Recognition of a TlpA Family Disulfide Reductase by a Nanobody

A site made of short helices and loops poses a mixed chemical problem. Its nonpolar side chains must be covered by groups of complementary shape, while any backbone or charged group that loses its water needs a new partner. The site studied here, on a TlpA family protein disulfide reductase from Taibaiella, combined aromatic residues, prolines, glycines and charged side chains. All structures and changes in binding came from computer prediction, and none was measured in a laboratory.

Target sequence: MKKLCFLVFVFSLLAAGSSRAQNIASYAADDLNKRTSGKDTIYIVNFWATWCIPCVKELPAFNKVQEAYKDRPVKVILVSFDFKEQYPDKLSAWVRKKQLKPEVAWFNETNPTLYIPKLAPEWEGGLPATILINNTTGERLVKAKEITFEELKTWIDKQL

Starting nanobody: QVQLVESGGGLAKPGGSLRLSCVATGTRLFVFRLGWYRQAPGKDRELVAEISVLGKTNYADSVKGRFTISRDDAKNAVYLQMSDLKSEDTAVYYCNIRNDGPPPGKDDEYDYWGQGTRVTVSS

Predicted structure:
């Protein structure tokens, strides 16, 4: 009698815990803000989509940052604006095919008037965009256009 | 592939109204500045109206008070409500998407156009 109750309870807890551990997390604006709130880490947050030609052209720069700073307190997060129907399976396959190394998240927002003030009020909403964050100094920079590896490196090195 | 499909053009009388629609596929409109342009025979294409990501509008002087641009990001669509139509409004109307980019450094990296819808205002 005791063994049957324990098995059912343990199995449902493990299933609930495991269901949220996916390759690509789904973030609302508040989730992204919480993810990037660390004070001992420099955050490089890039907004992109697979259908955004200039976004895709700049992605290699973020792979380079991930490699160049792999042993430093620098975190790159690639936040996808792809369609809900492509999340998670098609987006995950695309990310693997392109060998994107940084963390990828899917952005679960569709109303810029609600999410832009939460993320970066100076951002006018277009893609590509990159938010550079140092919570220790309070420095933030929003680059609302393509960004190069050299621009990223220059900003990061000033923070370290 | 990105596609923009205009509809709602046609023949109107002076003082009449038309509503143009543009529906996008292969992209998400809510991250772009949206616009309506027009080209009359023998003239250059000109801005009619535009609406930013955050909903700020800009109109050509010739259409202020008569035309209204709007966006429905849930339907992936942009509209032009045209009222008090005049013969000089006769043109092919094109919808456009573009980045909210910096001023004229001429970086038009993402700039898509529809095929156009004809509006004719006959006296």

Residues are numbered sequentially along each chain, without an antibody numbering scheme. In the starting model, the binder's first recognition loop, CDR1, lay against target Trp51, Phe81 and their neighbors. CDR2 met the helical segment from target Pro112 to Ile116, and CDR3 approached target Pro54, Glu124 and Leu127. Every substitution was made in the binder, and each mutant was compared with the parent sequence, meaning the best design up to that point.

(1) Val31Glu altered a CDR1 residue that packed against target Trp51, Phe81 and Leu127. The substitution was predicted to disfavor complex formation strongly and was discarded. No reliable binding geometry emerged. A carboxylate is costly to strip of water, and these nonpolar neighbors probably offered little in return.

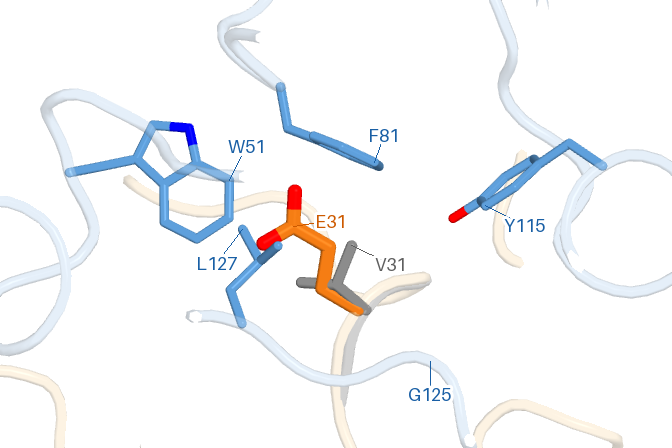
Val31Glu overlaid on the parent pose near target Trp51, Phe81 and Leu127, with the old side chain gray, the new one orange and target residues blue. In every panel, a dashed line is a polar contact in that particular model; the text goes by what most predictions agree on, which may be fewer bonds.

(2) Val31Phe put an aromatic ring in place of the same valine, amid target Trp51, Phe81 and Leu127. Predicted affinity fell sharply, and the parent sequence was retained. The mutant could not be placed on the target with confidence. Since phenylalanine is also hydrophobic, the likely difficulty was its size or shape.

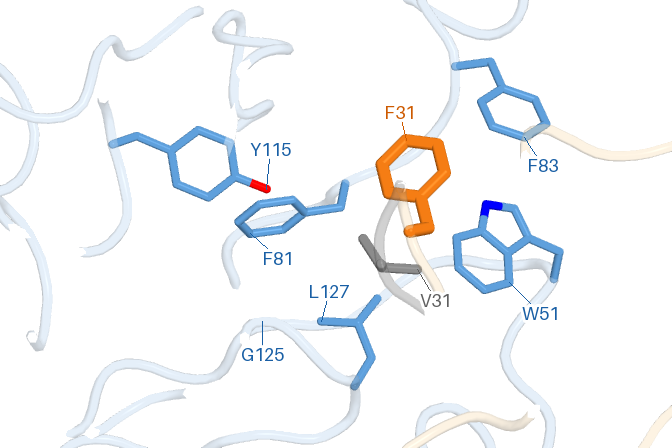
Val31Phe with target Trp51, Phe81, Phe83 and Leu127.

(3) Leu54Gly removed the CDR2 side chain that rested on target Pro112, Thr113 and Ile116. The computed verdict on binding was strongly unfavorable, and leucine stayed. The model settled on no dependable pose. Glycine presumably left the helical patch uncovered, and it may also have loosened the loop.

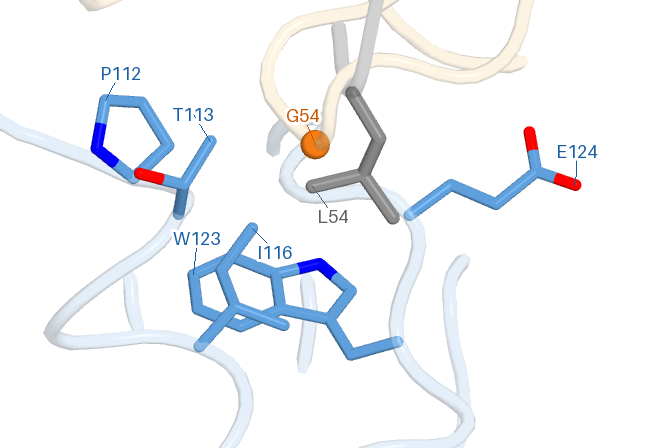
Leu54Gly with target Pro112, Thr113 and Ile116.

(4) Leu54Tyr offered a larger side chain where leucine met target Pro112, Thr113 and Ile116. The sequence containing it was predicted to bind far more loosely and was set aside. Its orientation on the target was uncertain. A long, flat phenol may have been unable to follow a surface that suited a branched aliphatic group.

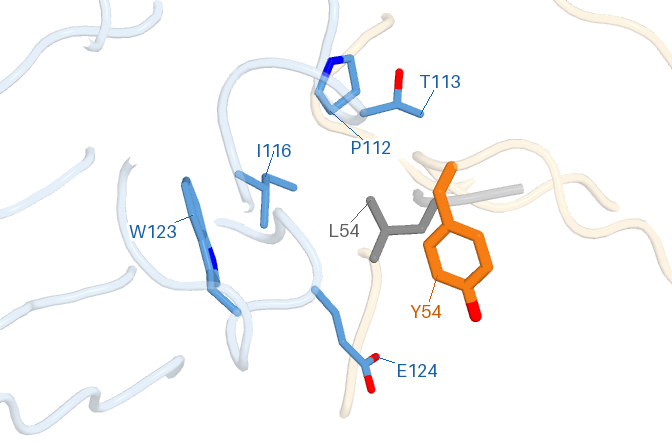
Leu54Tyr with target Pro112, Thr113, Ile116 and Trp123.

(5) Arg28Lys + Phe30Thr changed two CDR1 residues. Arg28 had lain against target Trp51 and Phe83 and hydrogen-bonded to the backbone of Asp82, while Phe30 had touched target Phe81, Thr110, Pro112 and Tyr115. With both installed, the nanobody was modelled as a roughly equivalent binder, and the parent sequence stood. Lysine kept the aromatic contacts and bonded to the backbone of target Phe81 instead, whereas threonine only grazed target Thr110 and Pro112. The phenyl ring thus seemed dispensable, although opposing effects of the two substitutions could have cancelled.

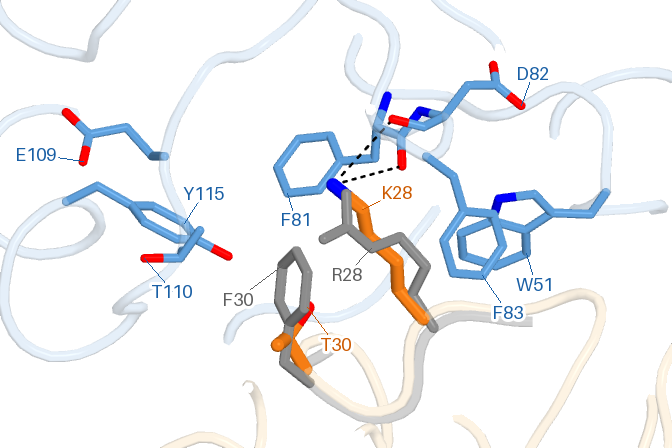
Arg28Lys + Phe30Thr with target Trp51, Phe81, Asp82, Phe83, Thr110 and Tyr115.

(6) Leu54Val shortened the side chain covering target Pro112, Thr113 and Ile116. It was predicted to disfavor complex formation, though less severely than glycine or tyrosine, and was not kept. Again there was no trustworthy pose. Valine preserved the aliphatic character, but its shorter reach may have been insufficient in this parent sequence.

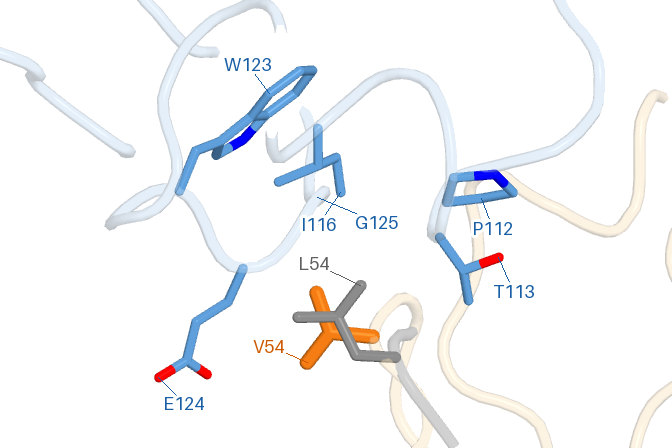
Leu54Val with target Pro112, Thr113, Ile116 and Glu124.

(7) Tyr112His replaced a CDR3 residue that only brushed target Ile53. Expected affinity held about steady, and the substitution was not adopted. Histidine made no persistent contact, while a hydrogen bond appeared elsewhere, between the backbones of binder Val31 and target Gly126. The tyrosine probably lay too near the edge of the interface to contribute much.

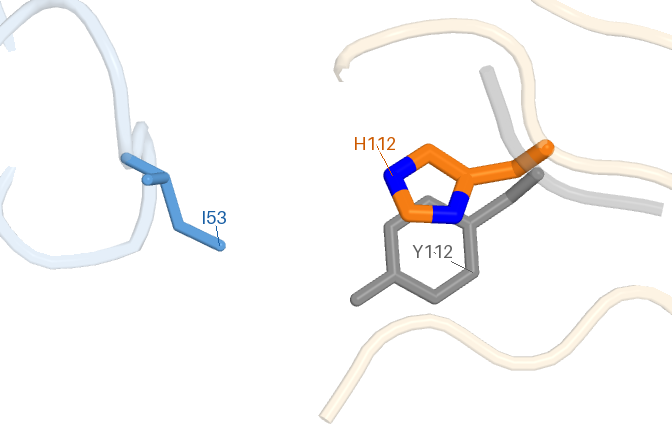
Tyr112His with target Ile53.

(8) Val31Ser placed a small polar residue where valine contacted target Trp51, Phe81 and Leu127. The predicted effect on binding was highly unfavorable, so valine remained. No well-defined complex was obtained. Serine should have caused no crowding, which suggested that the position needed enough nonpolar volume as well as a limit on bulk.

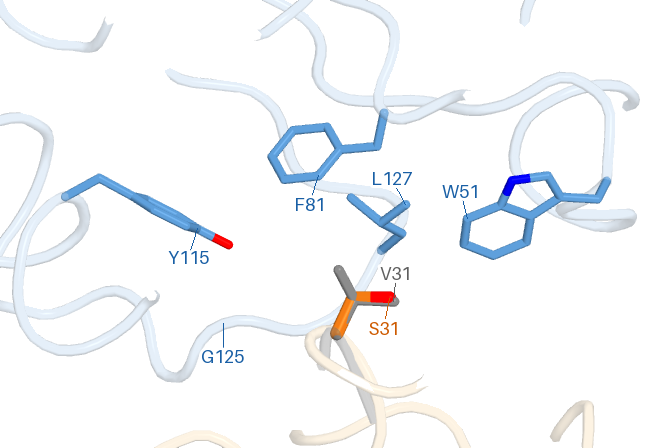
Val31Ser overlaid on the parent pose near target Trp51, Phe81 and Leu127.

(9) Val31Ala + Phe32Gln trimmed the valine next to target Trp51, Phe81 and Leu127 and replaced a neighboring ring that also leaned on Trp51. The mutant was computed to bind much more loosely and was dropped. It had no reliable pose. Loss of nonpolar cover around the tryptophan was a plausible cause, but the share of each substitution could not be separated.

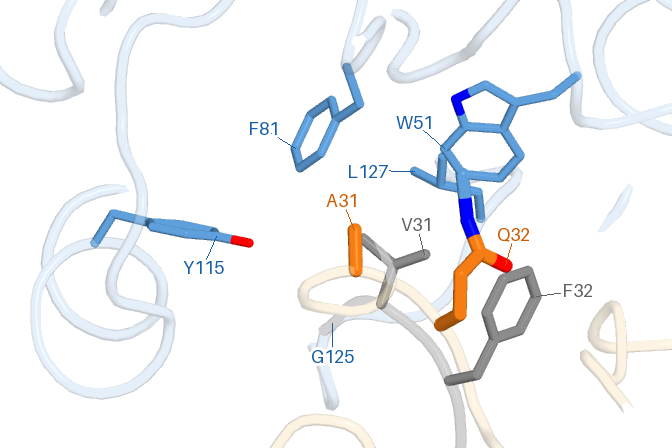
Val31Ala + Phe32Gln with target Trp51, Phe81 and Leu127.

(10) Glu109Arg reversed the charge of a CDR3 residue with no lasting target contact. The result was predicted to be an essentially equivalent binder, and the parent sequence was unchanged. Arginine found no steady partner either, although binder Tyr110 gained a contact with target Ile53. In this background the charge probably faced mostly solvent.

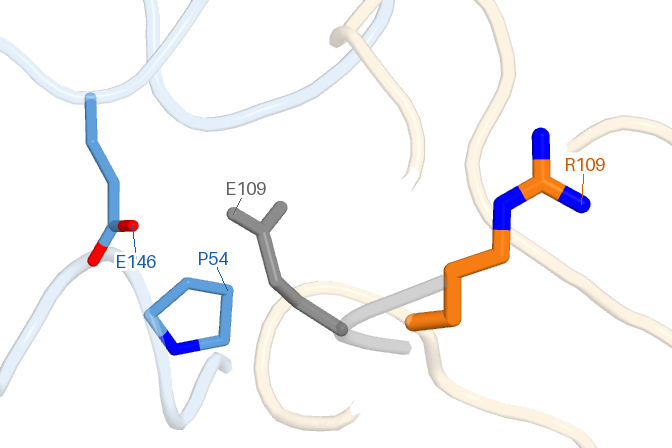
Glu109Arg with target Pro54 and Glu146.

(11) Asp100Pro replaced a CDR3 carboxylate that sat close to the like charge of target Glu124. It was predicted to favor complex formation strongly, and the mutant became the parent sequence. Proline packed against target Glu124 and Gly125. Binder Val53 also reached Glu124, and binder Val31 gained a backbone hydrogen bond to target Gly126 while losing contact with Trp51. Relief of charge repulsion was a likely contributor, and the proline ring may also have stiffened CDR3 in a shape that fitted the target's loop.

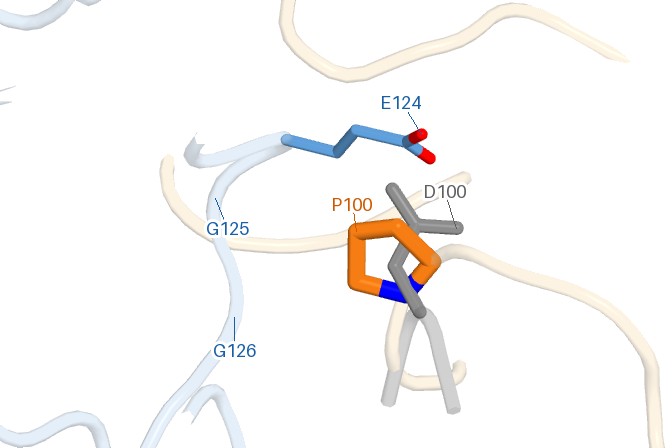
Asp100Pro with target Glu124, Gly125 and Gly126.

(12) Gly101Asp added a carboxylate at the next CDR3 position, where glycine had no steady contact. Predicted affinity dropped steeply, and glycine was retained. The pose became uncertain. The substitution may have restored repulsion near target Glu124, or denied the loop a backbone conformation that only glycine adopts easily.

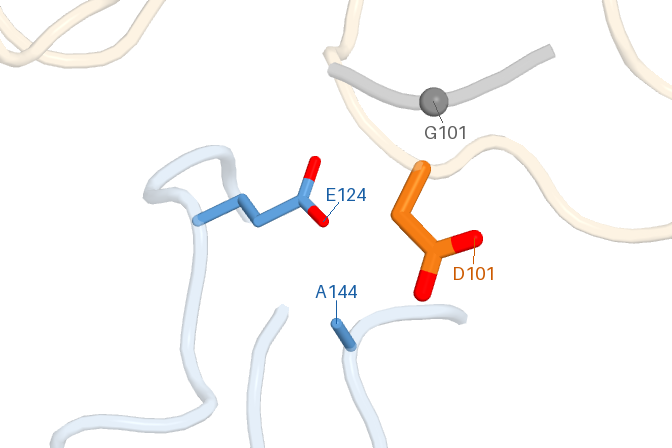
Gly101Asp overlaid on the parent pose near target Glu124 and Ala144.

(13) Phe30Ile exchanged the CDR1 ring on target Phe81, Thr110, Pro112 and Tyr115 for a branched aliphatic group. The computed verdict was favorable, and the substitution was carried forward. Isoleucine touched the same residues, and binder Val31 returned to target Trp51. Lost were the hydrogen bonds from binder Arg28 to target Asp82 and from binder Val31 to target Gly126, along with the contact of binder Val53 with target Glu124. The smaller side chain may have let CDR1 seat better, but the contacts alone did not explain the gain.

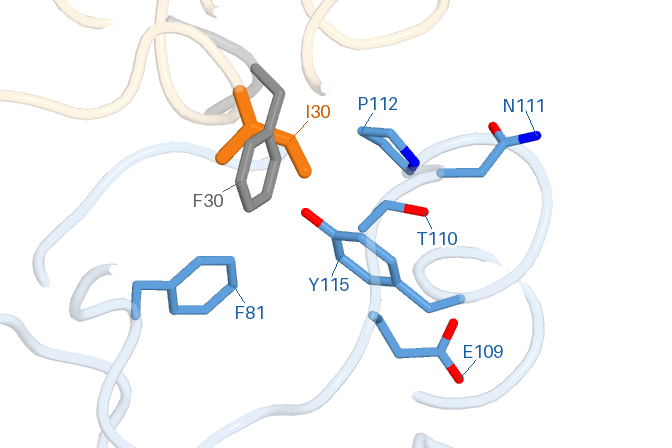
Phe30Ile with target Phe81, Thr110, Pro112 and Tyr115.

(14) Asn99Arg + Pro102Ala altered two CDR3 residues. Asn99 had hydrogen-bonded to the backbone of target Leu127, and Pro102 had no regular partner. The sequence containing both was predicted to bind more tightly and became the parent sequence. Arginine traded the hydrogen bond for a salt bridge with target Glu146, while alanine stayed out of steady contact. The ion pair offered a plausible explanation, but removing a proline can reshape a loop, and neither substitution was examined alone.

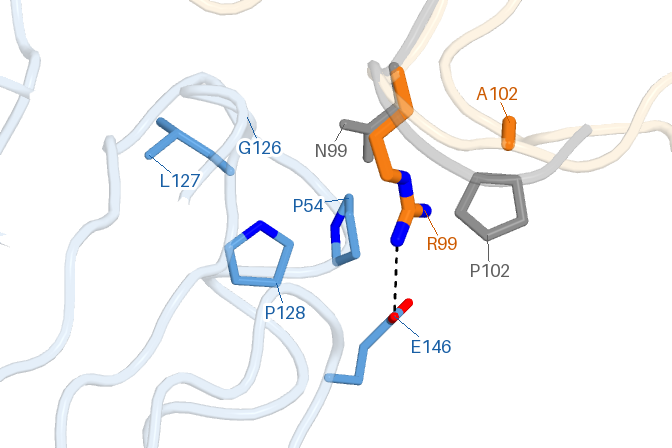
Asn99Arg + Pro102Ala with target Gly126, Leu127, Pro128 and Glu146.

(15) Leu54Val was introduced into this newer parent sequence, in which leucine still covered target Pro112, Thr113 and Ile116. The mutant was modelled as a nearly equivalent binder, and leucine was kept. Valine held on to target Pro112 and Thr113 but no longer reached Ile116. The contrast with mutant 6 suggested that the intervening changes in CDR1 and CDR3 had made the complex less dependent on that reach.

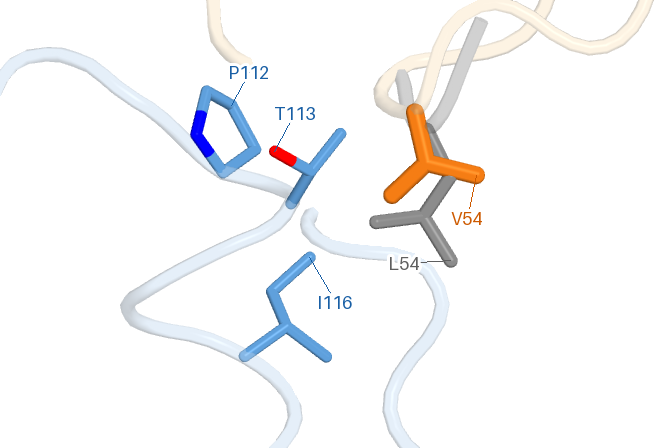
Leu54Val with target Pro112, Thr113 and Ile116.

(16) Val53Ala + Pro100Asn changed a CDR2 valine lying on target Pro112 and Gly125 and the CDR3 proline, which by then rested on target Glu124 and Gly126. Together they were predicted to disfavor complex formation heavily, and neither was kept. Alanine only skimmed target Pro112, Thr113 and Glu124. Asparagine touched Glu124 and hydrogen-bonded to its backbone, but the bond from the backbone of binder Gly101 to that glutamate disappeared. Weaker packing, a more mobile CDR3 or both could have been responsible.

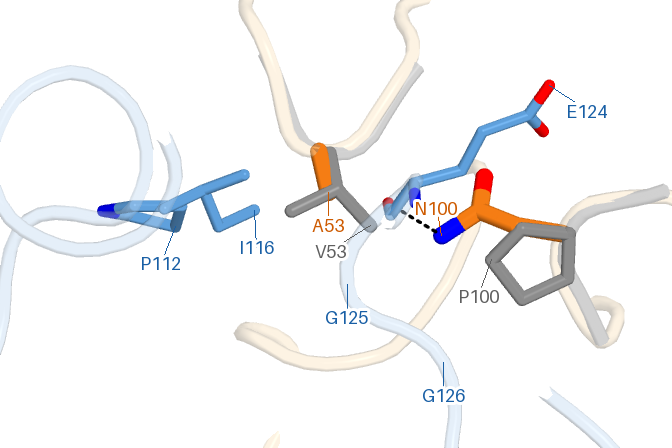
Val53Ala + Pro100Asn with target Pro112, Glu124, Gly125 and Gly126.

(17) Ile30Phe restored the original ring where isoleucine now contacted target Phe81, Thr110 and Pro112. Expected affinity fell markedly, and isoleucine stayed. Phenylalanine kept those contacts and added target Tyr115, while binder Arg28 and Tyr110 gained hydrogen bonds to the backbones of target Asp82 and Ile53, respectively. These additions did not account for the decline. The result agreed with mutant 13, however, and suggested that isoleucine fitted better even when the ring touched more of the target.

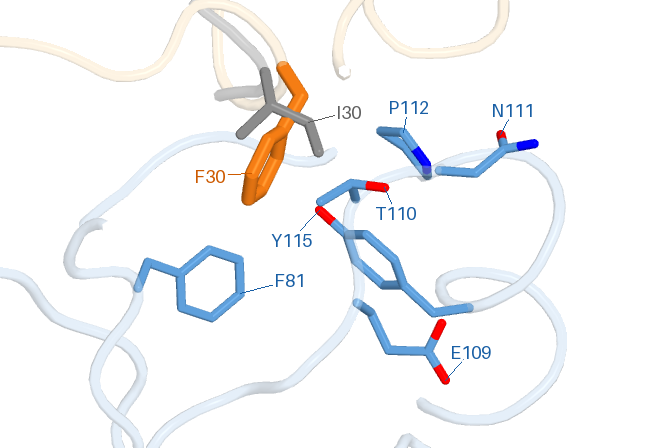
Ile30Phe with target Phe81, Thr110, Pro112 and Tyr115.

The best design overall was mutant 14, which carried Phe30Ile + Asn99Arg + Asp100Pro + Pro102Ala. It was predicted to bind far better than the starting nanobody, and its interface was modelled with confidence.

Final nanobody: QVQLVESGGGLAKPGGSLRLSCVATGTRLIVFRLGWYRQAPGKDRELVAEISVLGKTNYADSVKGRFTISRDDAKNAVYLQMSDLKSEDTAVYYCNIRRPGAPPGKDDEYDYWGQGTRVTVSS

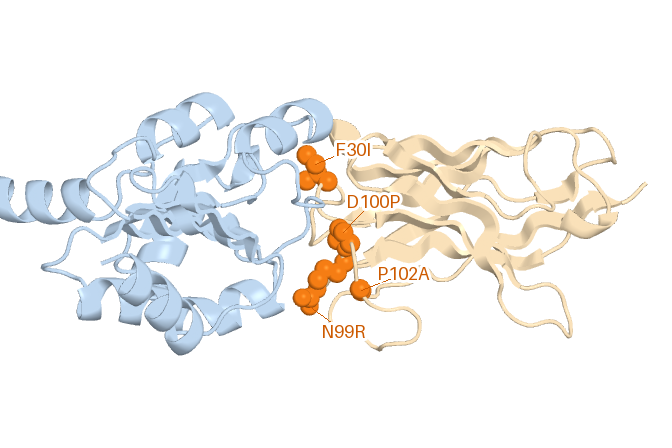
The whole final complex, with the target pale blue, the binder pale orange and the side chains that differ from the start shown as orange spheres.

For this target, the predictions favored compact aliphatic side chains on the nonpolar surfaces. Binder position 31, against target Trp51, Phe81 and Leu127, called for valine over the charged, aromatic and small polar alternatives tried. Position 30 did better with isoleucine than with phenylalanine. On the target's helix at Pro112 to Ile116, binder Leu54 was the safest choice, with valine tolerated only in the improved background and glycine and tyrosine best avoided. Binder Val53 appeared worth preserving, though it was never changed alone. Binder Thr27 and Arg28 completed the cover of target Trp51, and lysine seemed a possible replacement for that arginine.

In CDR3, the predictions favored proline at position 100 and glycine at 101, with no aspartate at either position beside target Glu124. They also favored arginine at 99, paired with target Glu146, at least in company with Ala102. Binder Tyr110 on target Cys52 and Pro54, and a salt bridge from binder Glu109 to target Lys57, completed the final model, although their value there was untested. Throughout, fitting shapes and compatible charges were a better guide to predicted binding than added bulk or extra hydrogen bonds.